# Side-chain changes in a minibinder against Anopheles tetratricopeptide repeat protein 36

Target sequence, possibly a single domain of the protein: MNPLTKDCLSEHDRQVLESILNPSQIGGEEYLLQEEEKHLDDPQDANASSDPRVSDSQRLELEAIGLAGQGKLSEALELLSKSIETAPERPAPWNNRAQVYILLGKEEEALSDIDQALKLSNQTGRTGCRALCQRGILKRKNNDVDGARADFEVAAKLGSKFARTQLIELNPFAALCNQMLREVMKM

Starting minibinder, 87 residues: SMLEKILNKLEKLIEDHAKEKDKKDLLKELKQVKKELDNGDNIVIVSAKTMRAIIKAQIKAVGDEFRDIFENRLRKVEGLIEKQEAK

Backbone model:
Amino acid sequence: MNPLTKDCLSEHDRQVLESILNPSQIGGEEYLLQEEEKHLDDPQDANASSDPRVSDSQRLELEAIGLAGQGKLSEALELLSKSIETAPERPAPWNNRAQVYILLGKEEEALSDIDQALKLSNQTGRTGCRALCQRGILKRKNNDVDGARADFEVAAKLGSKFARTQLIELNPFAALCNQMLREVMKM
Amino acid sequence: SMLEKILNKLEKLIEDHAKEKDKKDLLKELKQVKKELDNGDNIVIVSAKTMRAIIKAQIKAVGDEFRDIFENRLRKVEGLIEKQEAK
Repeated sequence: MNPLTKDCLSEHDRQVLESILNPSQIGGEEYLLQEEEKHLDDPQDANASSDPRVSDSQRLELEAIGLAGQGKLSEALELLSKSIETAPERPAPWNNRAQVYILLGKEEEALSDIDQALKLSNQTGRTGCRALCQRGILKRKNNDVDGARADFEVAAKLGSKFARTQLIELNPFAALCNQMLREVMKM
Repeated sequence: SMLEKILNKLEKLIEDHAKEKDKKDLLKELKQVKKELDNGDNIVIVSAKTMRAIIKAQIKAVGDEFRDIFENRLRKVEGLIEKQEAK
């Protein structure tokens, strides 16, 4: 058998190479991103206990998130729109509605809501961080690599481990590294 | 060969994106890997050395705050090279 056409790598060696191909997989940085986001707040929610508009908006938002988790996306949009009308200064319902629009494949509507969430949050806090990550994902999908990198840089400074992972993957050599790994795995 | 195409793409990316202080060392390693490929050295080892060269270029491009992640990948690839060379 020609050595170049034989399986030259052990299963362990293949597993080592595969762990390089996707650096964020397997119990990695995604878990840490969730913890760091929990420590960010939205100042627009600081008076929820004393302002019924804010607390009502939060309740509608939580109900909408639950409906979206059940796949009831049209009902989630209706409640998020109500949440927005109830306390329109809160950035979180705008960003959550953008996420539902993304699930529906309505990217223009999502970007409009993301931009509003970024304006209201002043690109900071929990929602500002999440909205930057969502906009970065959409920009990357649409091949706006420089724009995606800019959004992820701001989110990473806010503590987003997801954004840090994205910046790692957007370096100018990353596509070549992935190509090389795919070619090695074909051997 | 496919490795030759990959090495040529790496050279262009180093010239276009690497900091001037880093280019000499990155291109020196690249030249050595190209020589080993041209000499018909073990294809598994040459492939791993090509991946090592790409990861070293990534380390120089991403800056200090991300270095640890790529250095872990580098250690894994260097371990593979050492294991294959011991055979």

The site on tetratricopeptide repeat protein 36 joins an N-terminal segment, including target D13, L17 and I20, to a C-terminal stretch from about target R164 to M187. Binder helices 1 and 3 lie against target F173, L176 and M180, while helix 4 runs from target I168 to the N-terminal segment. All structures and outcomes here are computed, with a prediction of the interface deciding each comparison in place of an experiment.

Each variant is compared with the parent sequence, the best design at that point. Changes are always in the binder, and target residues are marked as such.

## K9G+R73K

K9 in helix 1 contacts target L176 and hydrogen-bonds to target Q179, while R73 in helix 4 rests against target I20. The variant ranks lower and is set aside. It has no reliably predicted binding mode. Glycine removes a side chain and may loosen the helix, but its effect cannot be separated from that of R73K.

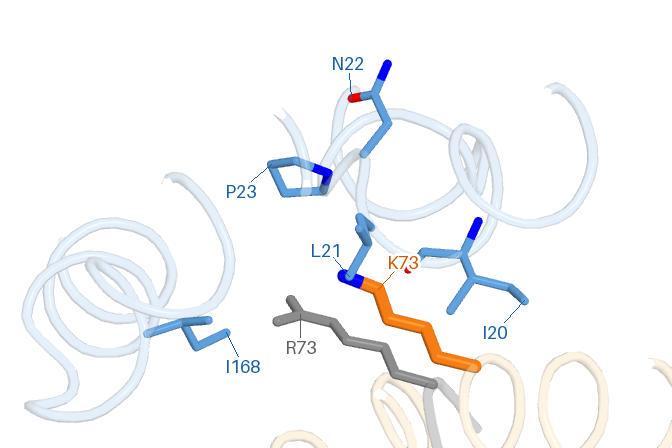
R73K, with the old side chain in gray, the new one in orange and target residues, including I20, P23 and I168, in blue. These views use one predicted model apiece and draw its polar contacts as dashes; the text counts only contacts that most of the models share.

## M51L

M51 in helix 3 touches target L17, M180 and L181. With leucine, the modelled interface improves, and M51L enters the parent sequence. L51 keeps target M180 and L181 but leaves target L17. Elsewhere, V44 gains target M187, L80 gains target L9, and Q84 loses its hydrogen bond to target D13. The less flexible leucine may seat the helix more favorably in this background.

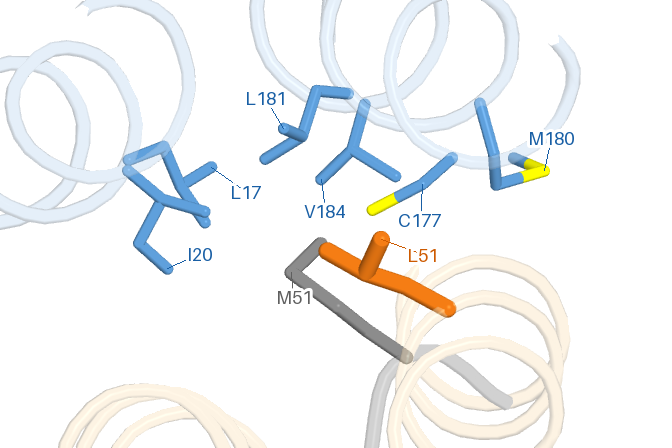
M51L among target L17, M180, L181 and V184.

## T50A

T50 in helix 3 lies against target M180. Alanine leaves the ranking about the same, so the parent sequence stands. A50 only grazes that methionine, suggesting that the threonine contact contributes little.

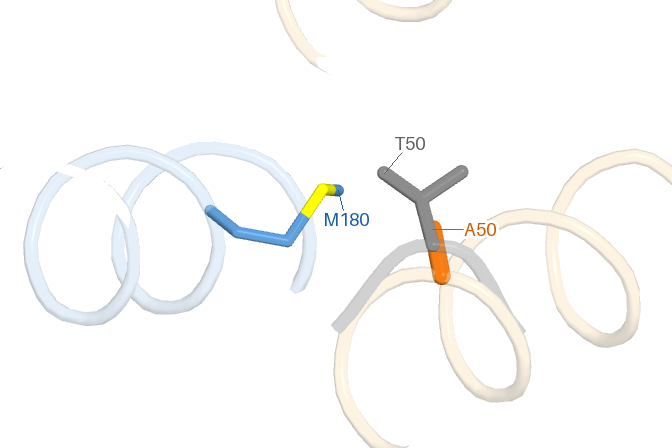
T50A beside target M180.

## L13H+K76R

L13 in helix 1 contacts target F173 and L176. K76 in helix 4 touches target V16 and hydrogen-bonds to target S19. The modelled interface deteriorates sharply, and neither change is kept. The binder cannot be placed with confidence. A polar histidine plausibly suits the hydrophobic patch poorly, although the bulkier arginine may also contribute.

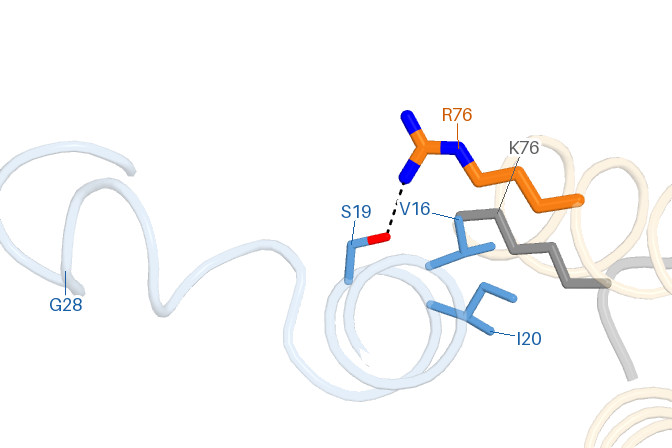
K76R near target V16, S19 and I20.

## L10R+L13F

Both leucines sit in helix 1 and face target F173 and L176. Replacing them is predicted to diminish binding greatly, and the parent sequence is retained. No dependable arrangement of the complex emerges. Burial of the arginine charge is a likely cost, and crowding by phenylalanine is another possibility.

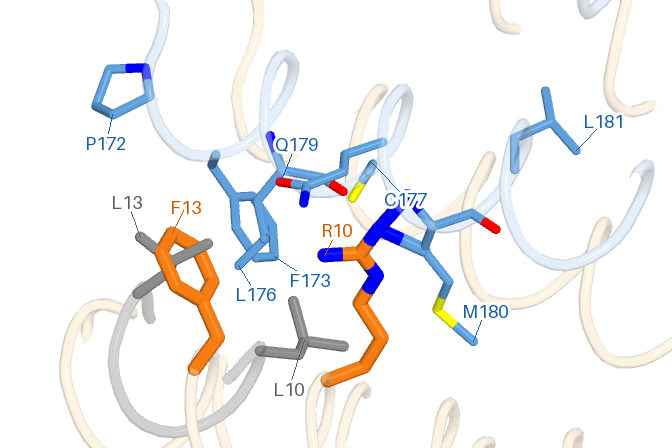
L10R+L13F opposite target F173, L176 and M180.

## K87E

K87, the binder's last residue, hydrogen-bonds to the backbone of target C8. The variant ranks far lower and is dropped. Its placement is too uncertain to assign contacts. Glutamate cannot replace lysine as a side-chain hydrogen-bond donor, and its charge may be unwelcome near target D7.

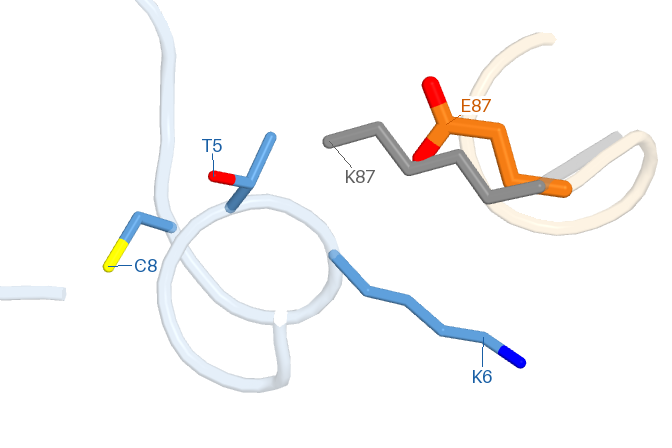
K87E, superimposed on the parent's pose, near target T5, K6 and C8.

## M2E

M2, at the start of helix 1, leans on target E183. Predicted binding is essentially unchanged, and methionine stays. E2 still touches target E183 and adds a hydrogen bond to target Q179, which may offset the proximity of like charges. F66 also gains target I168, and K83 hydrogen-bonds to target S10.

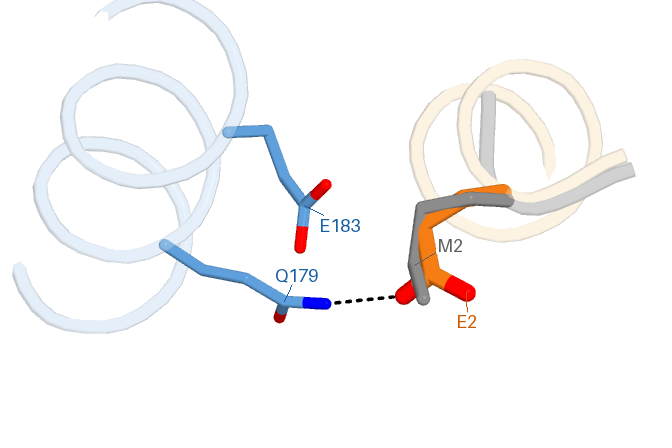
M2E beside target Q179 and E183.

## I54F

I54 in helix 3 meets target L176, C177 and M180. Phenylalanine ranks about level and is not adopted. It touches the same residues, and V44, Q58 and F66 gain contacts, but I6 and L10 both lose target L176. The larger ring seems to fit at the expense of helix 1 packing.

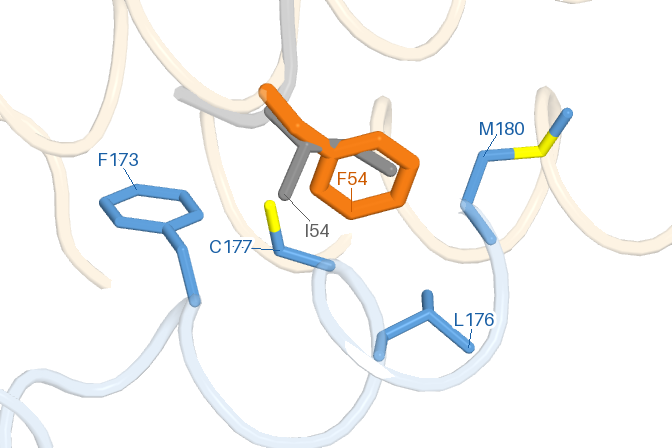
I54F against target F173, L176, C177 and M180.

## Q58F

Q58 in helix 3 contacts target F173 and C177. The modelled interface deteriorates, so glutamine remains. F58 reaches target L21, I168, N171, F173 and A174, with a backbone hydrogen bond to target N171, but leaves target C177. V44 loses target M187, and K76 loses its bond to target S19. The ring may shift the binder, trading distant interactions for local ones.

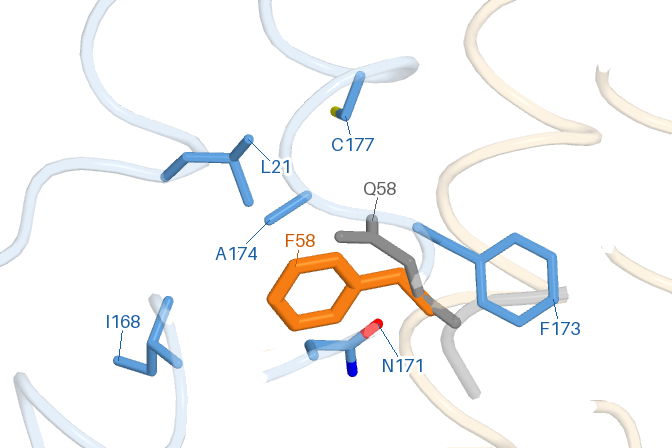
Q58F surrounded by target L21, I168, N171, F173 and C177.

## V44Y

V44, early in helix 3, touches target D7 and M187. Tyrosine makes no appreciable difference to the ranking and is not kept. Y44 contacts target C8 and M187, while L80 loses target L9. This edge of the site appears to have room for a ring without rewarding it.

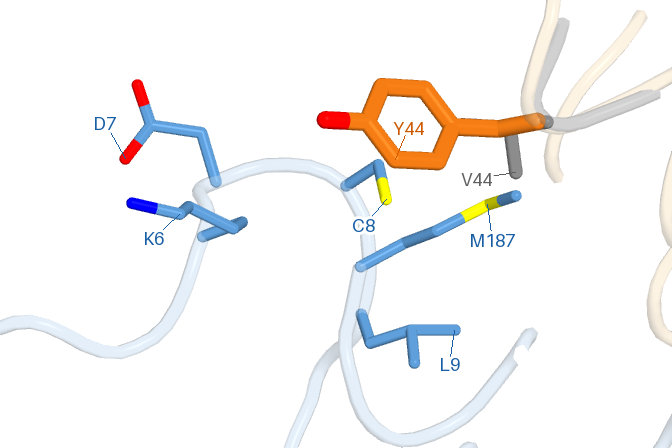
V44Y near target D7, C8 and M187.

## F66V

F66, in the loop before helix 4, lies against target R164 and L167. The change is predicted to boost binding and joins the parent sequence. V66 holds both contacts and adds target I168. E65 now reaches target A156 and K157, and Q58 meets target N171. A compact hydrophobic side chain probably lets the loop settle closer to the target helices.

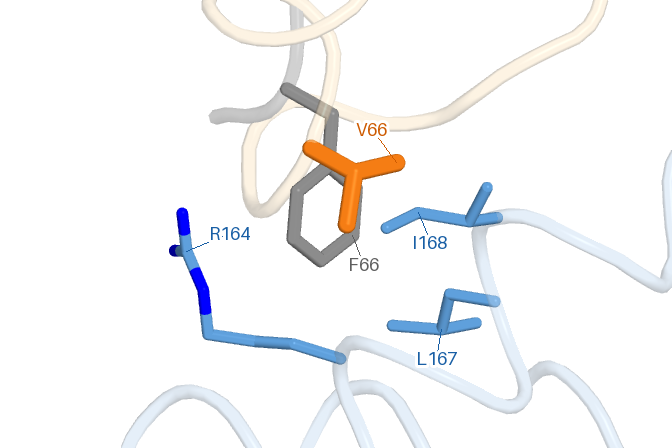
F66V against target R164, L167 and I168.

## A48L+V62A

A48 in helix 3 only brushes target V184, while V62 in the following loop contacts target N171. The variant ranks higher, and both changes are carried forward. L48 now rests against target V184, whereas A62 scarcely reaches target N171. A61 gains target P172, F70 gains target N171, and the hydrogen bond between Q58 and target N171 now involves the backbone. Leucine may fill a gap while alanine makes room for its neighbors, but neither is tested alone.

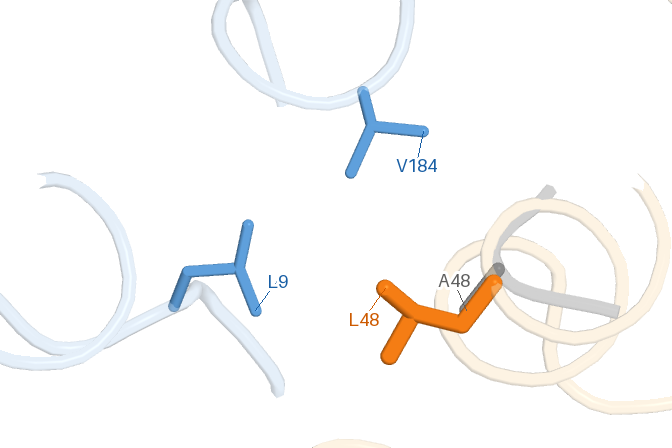
A48L with target L9 and V184.

## I43V

I43 in helix 3 makes only marginal contact with target M187. The ranking holds steady, and the parent sequence is unchanged. Valine is similarly peripheral, so the missing carbon probably matters little to the interface.

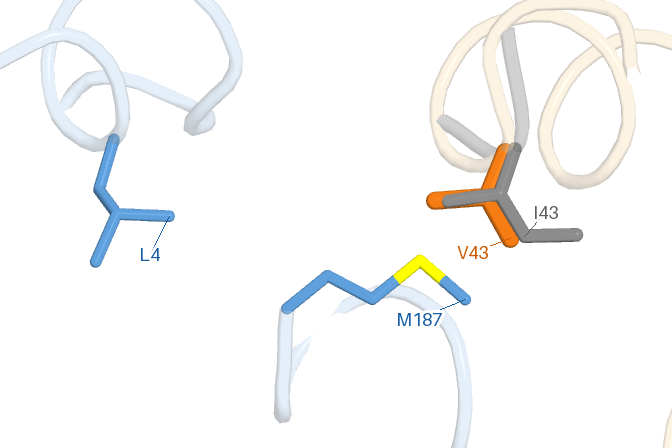
I43V near target L4 and M187.

## L13I+V44K

L13 contacts target F173 and L176, and V44 now sits against target L9 and M187. The pair ranks on a par with the parent sequence and is not retained. I13 preserves the leucine's contacts and adds target P172. K44 exchanges hydrophobic contacts for a hydrogen bond to the backbone of target D7. Both changes look tolerable, although opposing effects could cancel.

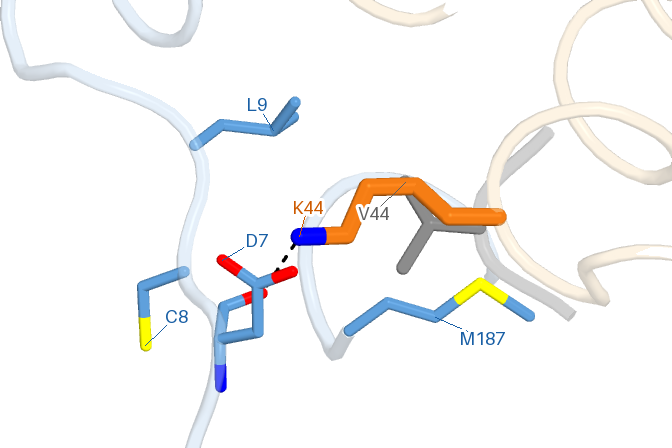
V44K beside target D7, L9 and M187.

## I6W+R73F

I6 in helix 1 touches target L176, Q179 and M180, and R73 touches target I20. Together the changes are predicted to diminish binding, and both are discarded. The rings keep those contacts, and W6 reaches target E183 as M2 loses it. The contacts do not readily explain the decline or show which change causes it.

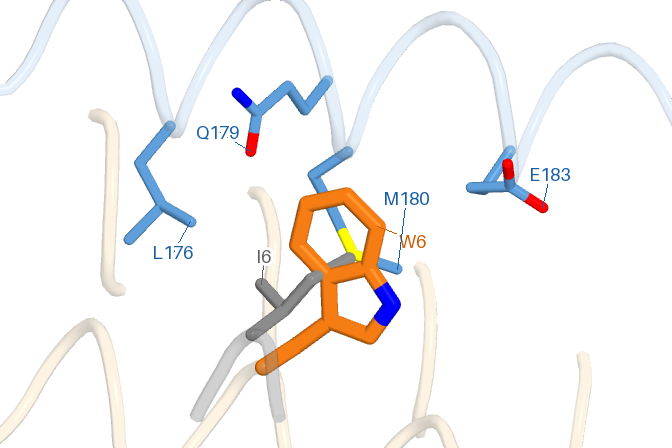
I6W facing target L176, Q179, M180 and E183.

## V66W+F70T

V66 contacts target R164, L167 and I168, while F70 in helix 4 covers target I168 and N171. Here the modelled interface deteriorates greatly, leaving the parent sequence in place. W66 gains target A156 but loses target I168, and T70 makes no consistent contact. Q58 loses target F173 and C177, and N42 loses its hydrogen bond to target D7. Renewed bulk in the loop and removal of the F70 ring may both be responsible.

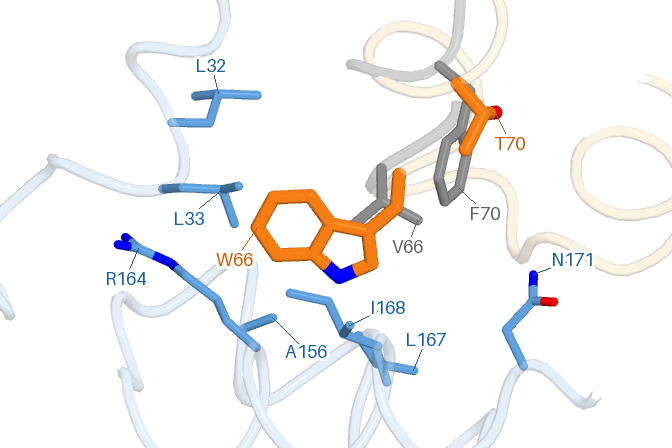
V66W+F70T near target A156, R164, L167, I168 and N171.

## L51M

L51 contacts target M180 and L181, and this change restores the starting residue. The variant ranks about equally, so leucine stays. M51 additionally reaches target L17 and V184, while L48 loses target V184. Positions 48 and 51 may share this surface, and the earlier advantage of leucine appears to depend on the surrounding sequence.

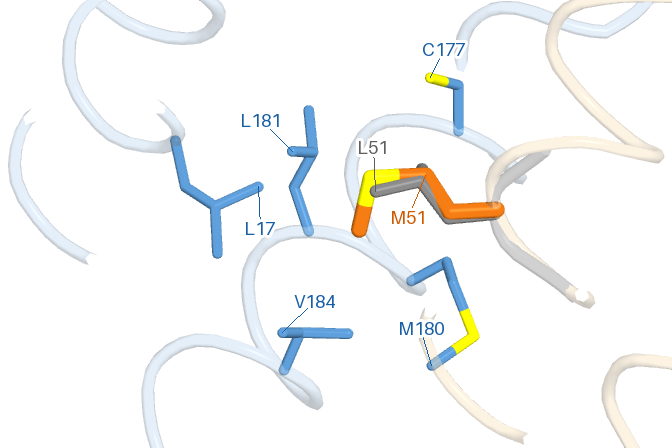
L51M among target L17, M180, L181 and V184.

## L3V

L3 in helix 1 rests on target M180. Predicted binding hardly moves, and the change is not adopted. V3 only skims target M180 and M187, suggesting that close packing here is dispensable.

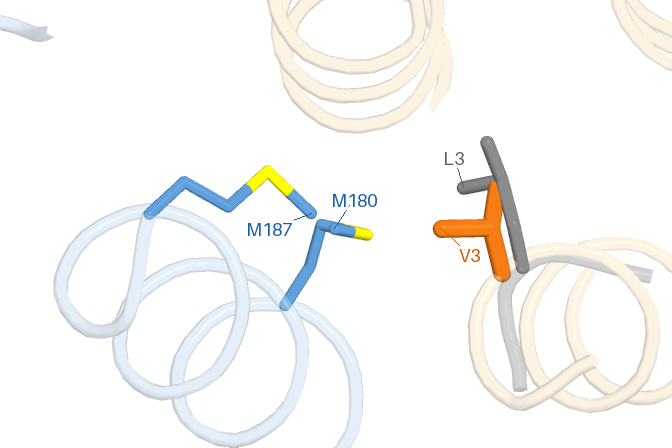
L3V near target M180 and M187.

## The final design and what the target favors

The best design carries A48L+M51L+V62A+F66V. It ranks far higher than the start, and its interface is predicted with confidence.

Final sequence: SMLEKILNKLEKLIEDHAKEKDKKDLLKELKQVKKELDNGDNIVIVSLKTLRAIIKAQIKAAGDEVRDIFENRLRKVEGLIEKQEAK

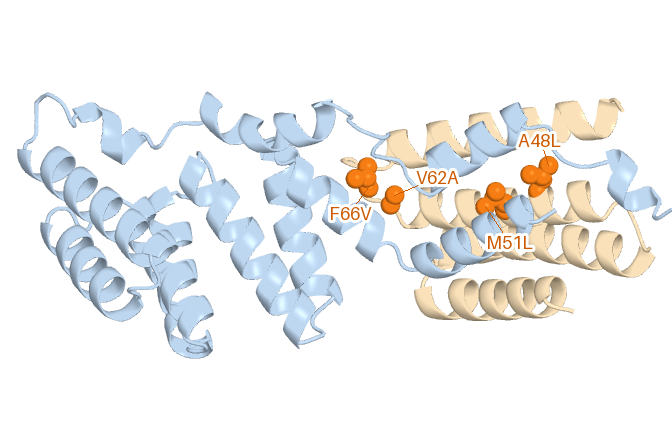
The final complex, with the target in pale blue, the binder in pale orange and the side chains changed by A48L+M51L+V62A+F66V as orange spheres.

The predictions favor a hydrophobic face over target F173, L176, C177 and M180, built from binder I6, L10, L13, L51 and I54. Aliphatic side chains serve well there, with leucine and methionine comparable at position 51 in the final background. Around target R164 to N171, they favor a compact valine at 66 and glutamine over phenylalanine at 58, with F70 retained alongside. Leucine at 48, reaching target V184, and alanine at 62 are favored as a pair.

Along the target's N-terminal segment, binder lysines supply polar contacts: K76 to target S19, K83 in a salt bridge with target D13, and K87 to the backbone of target C8. Only K87 is changed alone, and reversing its charge is strongly disfavored. Positions 2, 3, 43, 44 and 50 tolerate the substitutions tried.

The paired changes suggest, less firmly, avoiding charged or polar residues at 10 and 13, glycine within helix 1, and tryptophan at 6 or 66. Added aromatic bulk never raises the ranking in this series, even where it touches more of the target.